The target was disulfide bond formation protein D from Bacillus subtilis.

Target sequence: NDAVSGQPSIKGQPVLGKDDAPVTVVEFGDYKCPSCKVFNSDIFPKIQKDFIDKGDVKFSFVNVMFHGKGSRLAALASEEVWKEDPDSFWDFHEKLFEKQPDTEQEWVTPGLLGDLAKSTTKIKPETLKENLDKETFASQVEKDSDLNQKMNIQATPTIYVNDKVIKNFADYDEIKETIEKELKGK

Starting nanobody (VHH), numbered sequentially along the chain: EVQLVESGGGLVQPGGSLTLSCAASGSTEPFDLMAWYRQAPGKKRELVAGILIDGSASYADSVKGRFTISRDNAKNSVYLQMNSLRAEDTAVYYCAVFSSGPGSSSHWGQGTLVTVSS

The predicted pose of the binder on its target:
Amino acid sequence: NDAVSGQPSIKGQPVLGKDDAPVTVVEFGDYKCPSCKVFNSDIFPKIQKDFIDKGDVKFSFVNVMFHGKGSRLAALASEEVWKEDPDSFWDFHEKLFEKQPDTEQEWVTPGLLGDLAKSTTKIKPETLKENLDKETFASQVEKDSDLNQKMNIQATPTIYVNDKVIKNFADYDEIKETIEKELKGK
Amino acid sequence: EVQLVESGGGLVQPGGSLTLSCAASGSTEPFDLMAWYRQAPGKKRELVAGILIDGSASYADSVKGRFTISRDNAKNSVYLQMNSLRAEDTAVYYCAVFSSGPGSSSHWGQGTLVTVSS
Repeated sequence: NDAVSGQPSIKGQPVLGKDDAPVTVVEFGDYKCPSCKVFNSDIFPKIQKDFIDKGDVKFSFVNVMFHGKGSRLAALASEEVWKEDPDSFWDFHEKLFEKQPDTEQEWVTPGLLGDLAKSTTKIKPETLKENLDKETFASQVEKDSDLNQKMNIQATPTIYVNDKVIKNFADYDEIKETIEKELKGK
Repeated sequence: EVQLVESGGGLVQPGGSLTLSCAASGSTEPFDLMAWYRQAPGKKRELVAGILIDGSASYADSVKGRFTISRDNAKNSVYLQMNSLRAEDTAVYYCAVFSSGPGSSSHWGQGTLVTVSS
């Protein structure tokens, strides 16, 4: 992973946690990426419990679209949820990863995304599907793509703790120790 | 077509050891992440250990110090050495492999049962 050191901007990105949290964790991720599902299910809940819920960390997600139209559809839907119903974003986000199947197949469809929005957000499925078709939130997705290029993101997930890139995204001890060091350096 | 074959499960007494093996066939490239998951009856499948292509390993808290994951990239194989086994380690263990980047995919084995019982 040759990602560039330096703190990625979270302007305009989904954020979980207190705005004044001293440490920022950023995931560059793709809803179709199996390793990102591993991070979301097995690692992220520990970060949330140990740091986000305590006000020490704010967490942000930046879309990477490595898997074609399905990745883009998922990214467009996520940007709409963040804009129109931000309180529901993280539930939508987690449930979308839960829908990722264990097998290789095209699974991200406007229908699935609409059903997920219905069950997790206040956004009407018809509104979401229309906006997916029109690519209403393309500019937000393009801002994510620009940031991915700036940071030289070549694999997902890529995890930043402030300006530090995590070497093993599946190693919670590495992530925890990096966060703790950053907290002490405040 | 990628196919995963697990082996090495069985019945063992508490404090005993087992080695699980998983061989992946049908891929021309090594996987970015190879992992062992387990699922006990009535529980969700959980990540036990993972190992990146460069050998960097990670472990669930419940198995640290007792389990060691390793991989052989030339054989497209991953191993789990399980020592000091406890009753709570009883589960079906699944091998899983993941690639990252464009065109990434996941593949899962059928599972091998580990029973730890006196």

All structures and binding effects described here were computed, and none was measured.

## Design 1: Ser58→Ile + Gly101→Tyr

The binder's Ser58, in CDR2, hydrogen-bonded to the backbone of target Ala170 and rested against Asp171, while Gly101 in CDR3 only grazed target Phe66, His67 and Gln154. Replacing both was inferior by the score, so the starting nanobody remained the current lead.

Tyr101 packed against target Gln154 and Ala155, but Ile58 made little contact, and binder Ser56 lost its hydrogen bonds to target Asn168. The branched isoleucine may have displaced CDR2, although neither substitution was tested alone.

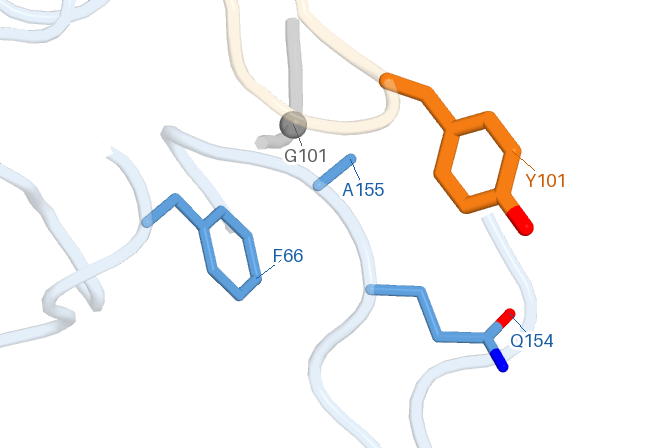
Gly101→Tyr, with the old residue in gray, the new side chain in orange and target Phe66, Gln154 and Ala155 in blue. In every panel, a dashed line is a polar contact in that particular model; the text goes by what most predictions agree on, which may be fewer bonds.

## Design 2: Phe98→His

Phe98 in CDR3 lay against Pro34 and Val38 on a target helix. By the score, histidine here was inferior to the current lead.

His98 held on to target Val38 but not Pro34, and new contacts elsewhere in CDR3 did not make up the difference. This nonpolar patch probably suited a phenyl ring better than a smaller, more polar imidazole.

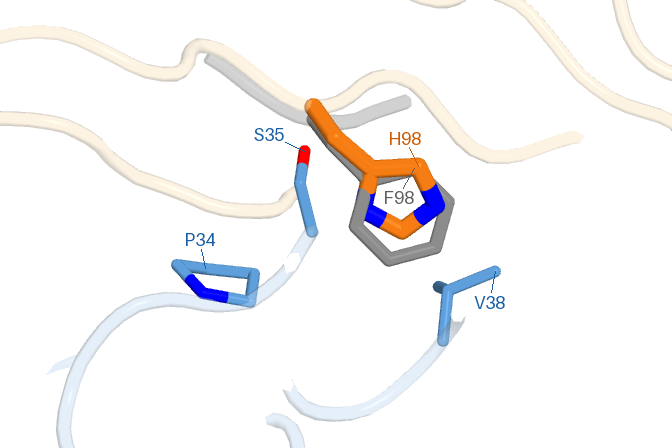
Phe98→His beside target Pro34, Ser35 and Val38.

## Design 3: Gly103→Thr

Gly103 in CDR3 brushed target Phe66 and His67. The threonine design scored about level with the current lead and was not adopted.

Thr103 scarcely reached target His67. Elsewhere, binder Asp54 gained a salt bridge to target Lys167, while binder Ser100 lost its hydrogen bond to target Ser35, so gains and losses may have canceled.

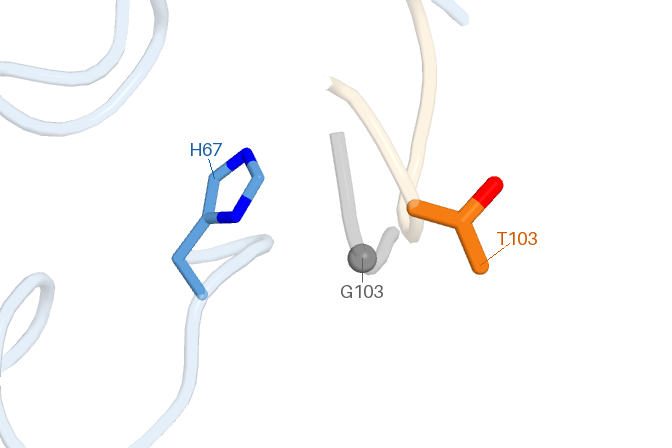
Gly103→Thr next to target His67.

## Design 4: Gly101→Phe + Ser106→Tyr

Within CDR3, Gly101 made only glancing contacts, whereas Ser106 sat against target Pro34 and hydrogen-bonded to the backbone of Asp102. This pair proved far inferior to the current lead by the score.

Neither aromatic side chain could be placed reliably, so the contacts offered no explanation. The added rings may simply have been too bulky for the loop's position on the target.

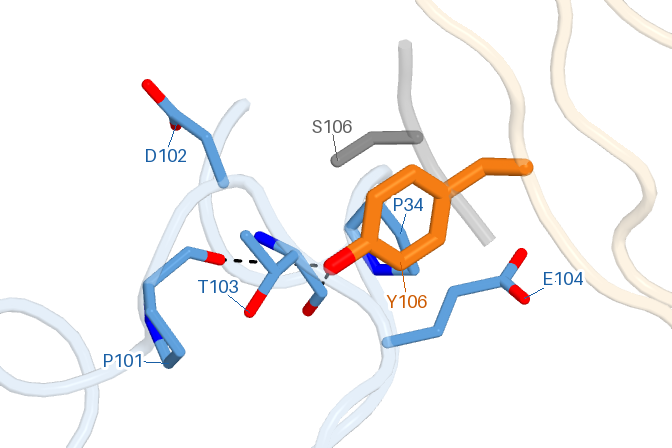
Ser106→Tyr with target Pro34, Pro101, Asp102, Thr103 and Glu104.

## Design 5: Ser58→Ala + Ser105→Thr

Ser58 in CDR2 contacted target Ala170 and Asp171, and Ser105 in CDR3 both hydrogen-bonded to and leaned on target Glu104. The result was slightly superior by the score, and both substitutions were carried forward.

Ala58 and Thr105 gave up the serines' hydrogen bonds but kept the packing on target Asp171 and Glu104, respectively. A backbone-to-backbone hydrogen bond also appeared between binder Gly103 and target Phe66. CDR3 may have settled a little better, but the gain could not be assigned to either substitution.

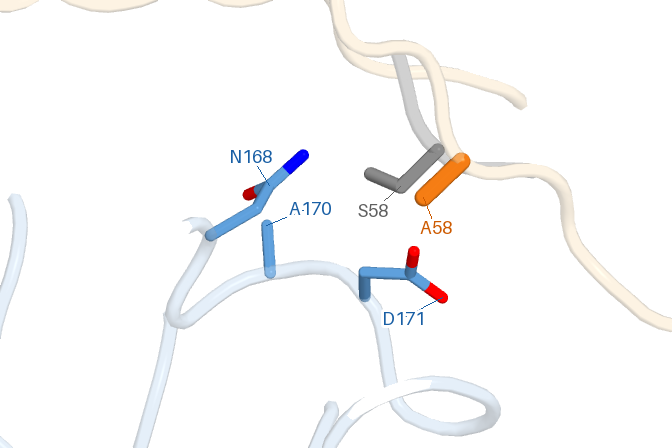
Ser58→Ala near target Asn168, Ala170 and Asp171.

## Design 6: Thr105→Trp

The binder's new Thr105 rested on target Glu104. With tryptophan in its place, the design was far inferior by the score.

Despite its size, Trp105 only skimmed target Pro34 and Glu104. Binder Gly103 lost its bond to target Phe66, and the side chain of binder Ser56 lost its bond to target Asn168. The indole probably did not fit and disturbed how the nanobody sat.

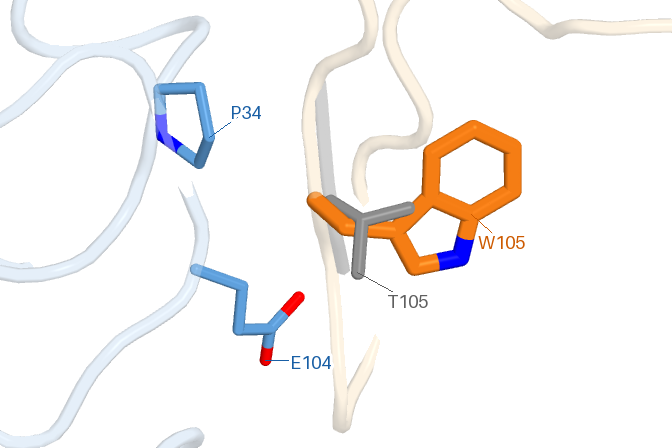
Thr105→Trp alongside target Pro34 and Glu104.

## Design 7: Ser106→Gly

In the current lead, Ser106 of CDR3 packed against target Pro34. Removing its side chain gave a design superior by the score, which became the current lead.

Gly106 had only faint contact with target Pro34, Asp102 and Glu104, so direct contacts did not explain the gain. Glycine can adopt backbone angles that other residues disfavor, and it may have relieved strain or crowding in the loop.

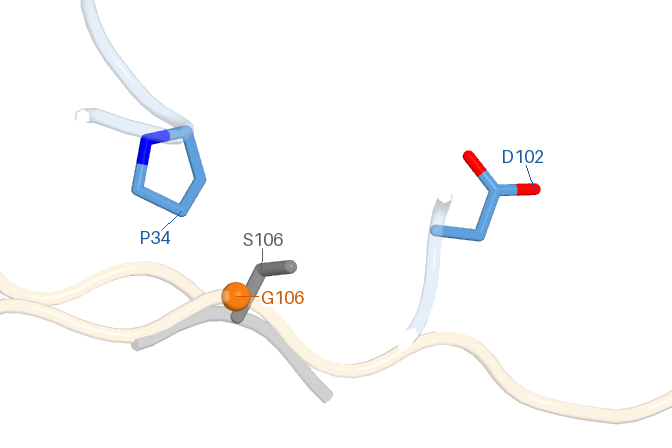
Ser106→Gly beside target Pro34 and Asp102.

## Design 8: Ser100→Met

Ser100 in CDR3 met the target through a backbone-to-backbone hydrogen bond with Thr156. Methionine was superior by the score and joined the current lead.

Met100 preserved that bond and added packing against target Ala155, Thr156 and Phe169. Its long, flexible, nonpolar side chain probably covered a largely hydrophobic surface that serine was too short to reach.

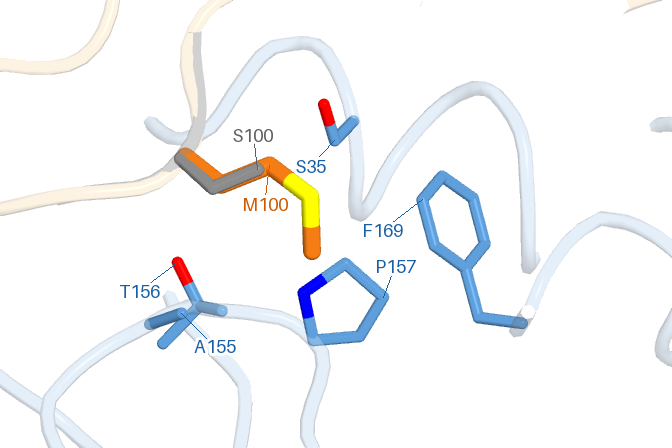
Ser100→Met among target Ser35, Ala155, Thr156, Pro157 and Phe169.

## Design 9: Ser56→Arg + Thr105→Ser

Ser56 in CDR2 hydrogen-bonded to target Asn168 through both backbone and side chain. Thr105 in CDR3 touched target Pro34 and Glu104 only lightly in this model. Together, the substitutions were far inferior to the current lead by the score.

Arg56 lost the bonds to target Asn168 and lay against Lys167, bringing positive charges together. Ser105 still made little contact, and the bond from binder Gly103 to target Phe66 disappeared. Charge repulsion, a less settled CDR3 or both could have contributed.

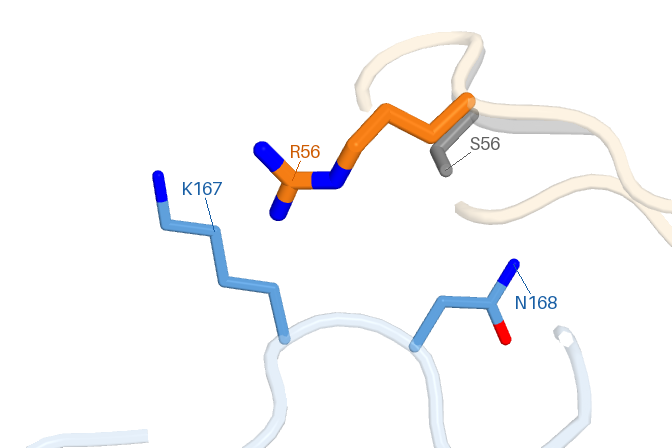
Ser56→Arg with target Lys167 and Asn168.

## Design 10: Glu29→Ser + Leu33→Phe

In CDR1, Glu29 had no lasting contact with the target, while Leu33 leaned on target Phe169. The score put this design slightly above the current lead, and both substitutions were kept.

Phe33 reached target Ala170 as well as Phe169, although binder Tyr37 lost its hydrogen bond to target Asp42. Ser29 also formed no steady contact. Broader packing by the aromatic ring was a plausible cause, but its effect was not separated from removing the charge at position 29.

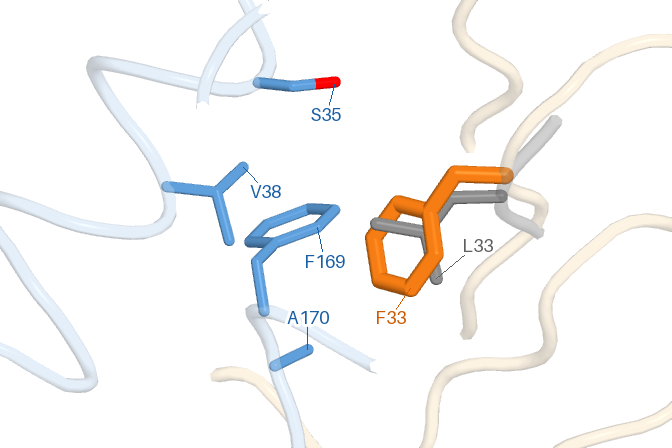
Leu33→Phe near target Ser35, Val38, Phe169 and Ala170.

## Design 11: Ala58→Asn + Thr105→Pro

Ala58 in CDR2 sat against target Asp171, and Thr105 in CDR3 against target Glu104. Changing both produced a design inferior by the score.

Asn58 packed on target Ala170 instead, and Pro105 on target Pro34 and His67. Binder Ser56 lost its hydrogen bonds to target Asn168, and framework Lys64 lost its salt bridge to target Asp173. The larger residue at 58 may have shifted CDR2, as suspected in design 1, or proline may have constrained CDR3.

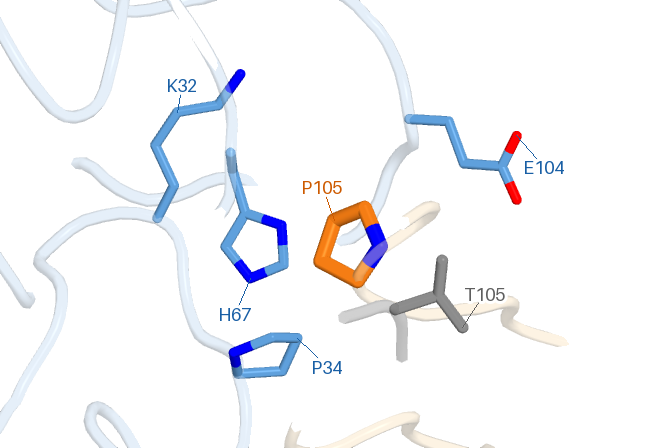
Thr105→Pro with target Lys32, Pro34, His67 and Glu104.

## Design 12: Pro102→Phe + Thr105→Met

The CDR3 residues Pro102 and Thr105 rested on target Phe66 and Glu104, respectively. By the score, this combination was inferior to the current lead.

Phe102 and Met105 kept those same partners, so their extra bulk reached nothing new. Losing the backbone restraint of proline or the compact branching of threonine may have loosened the loop.

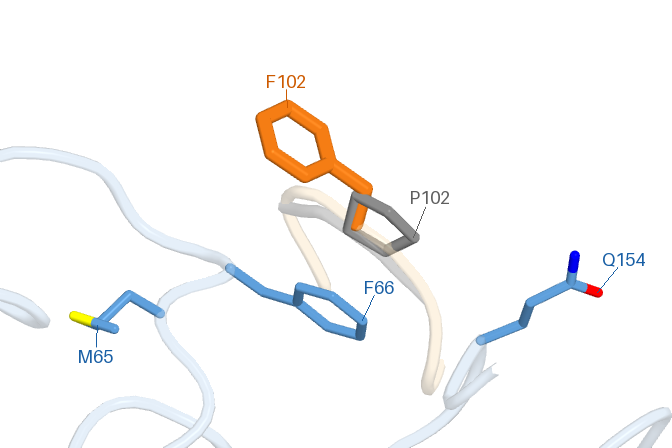
Pro102→Phe beside target Met65, Phe66 and Gln154.

## Design 13: Met100→Ser + Gly106→Ser

Binder Met100 packed against target Ala155, Thr156 and Phe169, while binder Gly106 hardly met the target. Restoring the original CDR3 serines was inferior by the score.

Ser100 retained only the backbone bond to target Thr156. Ser106 regained its contact with target Pro34 and its hydrogen bond to the Asp102 backbone, but these apparently could not offset what was lost. That agreed with designs 7 and 8, where each serine had been replaced separately.

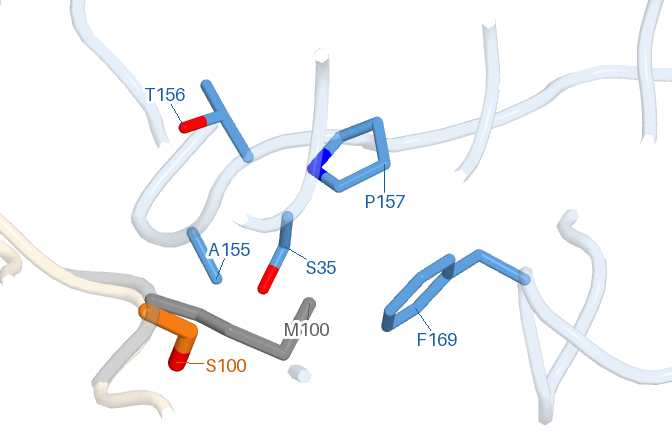
Met100→Ser among target Ser35, Ala155, Thr156, Pro157 and Phe169.

## Design 14: Ser56→Arg

Ser56 in CDR2, still hydrogen-bonded to target Asn168, was now replaced on its own. The score was essentially unchanged, and the current lead stayed.

Arg56 kept the backbone bond to target Asn168 and packed against Lys167, which may have balanced the repulsion between like charges. This suggested that the large drop in design 9 involved Thr105→Ser or the combination, though the CDR1 substitutions made in between left the comparison imperfect.

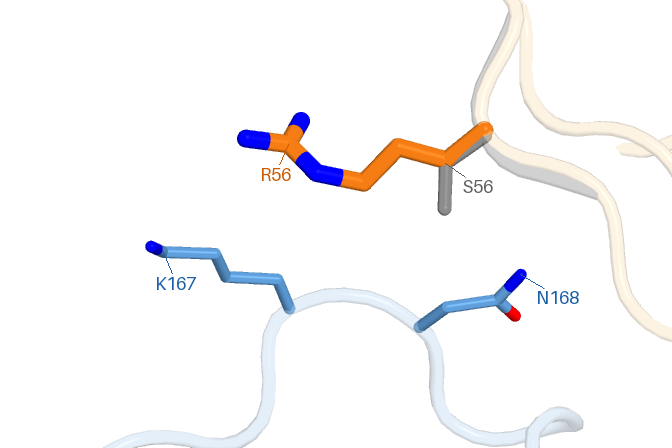
Ser56→Arg next to target Lys167 and Asn168.

## The final design and what the target wants

Design 10 was the best overall, far superior to the starting nanobody by the score and with a confidently predicted interface. It carried Glu29→Ser + Leu33→Phe + Ser58→Ala + Ser100→Met + Ser105→Thr + Ser106→Gly.

Final sequence: EVQLVESGGGLVQPGGSLTLSCAASGSTSPFDFMAWYRQAPGKKRELVAGILIDGSAAYADSVKGRFTISRDNAKNSVYLQMNSLRAEDTAVYYCAVFSMGPGSTGHWGQGTLVTVSS

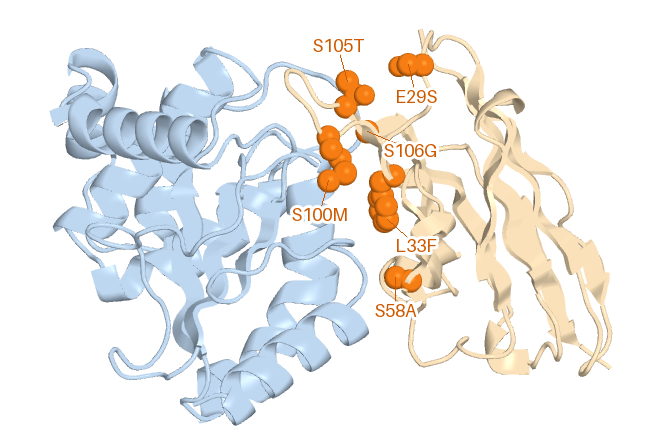
The final complex, with the target in pale blue, the binder in pale orange and side chains that differ from the start as orange spheres.

The predictions favored nonpolar side chains on the target's hydrophobic patches: binder Phe98 on Pro34 and Val38, Met100 on Ala155, Thr156 and Phe169, and Pro102 on Phe66. They also favored glycine at binder position 106. Phe33, a small Ala58 and a compact Thr105 had weaker support, since each arrived in a pair with only a slight gain.

Polar contacts completed the modelled interface. Binder Ser56 hydrogen-bonded to target Asn168, although arginine was tolerated there in the final background. Binder Met100, Gly103 and Ser104 bonded through their backbones to target Thr156, Phe66 and His67, and the positively charged framework residues Arg45 and Lys64 paired with target Asp102 and Asp173.

On the binder, the predictions disfavored histidine at 98 and, strongly, tryptophan at 105. Designs with larger residues at 58 or aromatic rings at 101, 102 or 106 also fared worse, though only paired substitutions tested these. Overall, they favored adding bulk where it reached nonpolar target surface and keeping binder positions 101 to 106 small.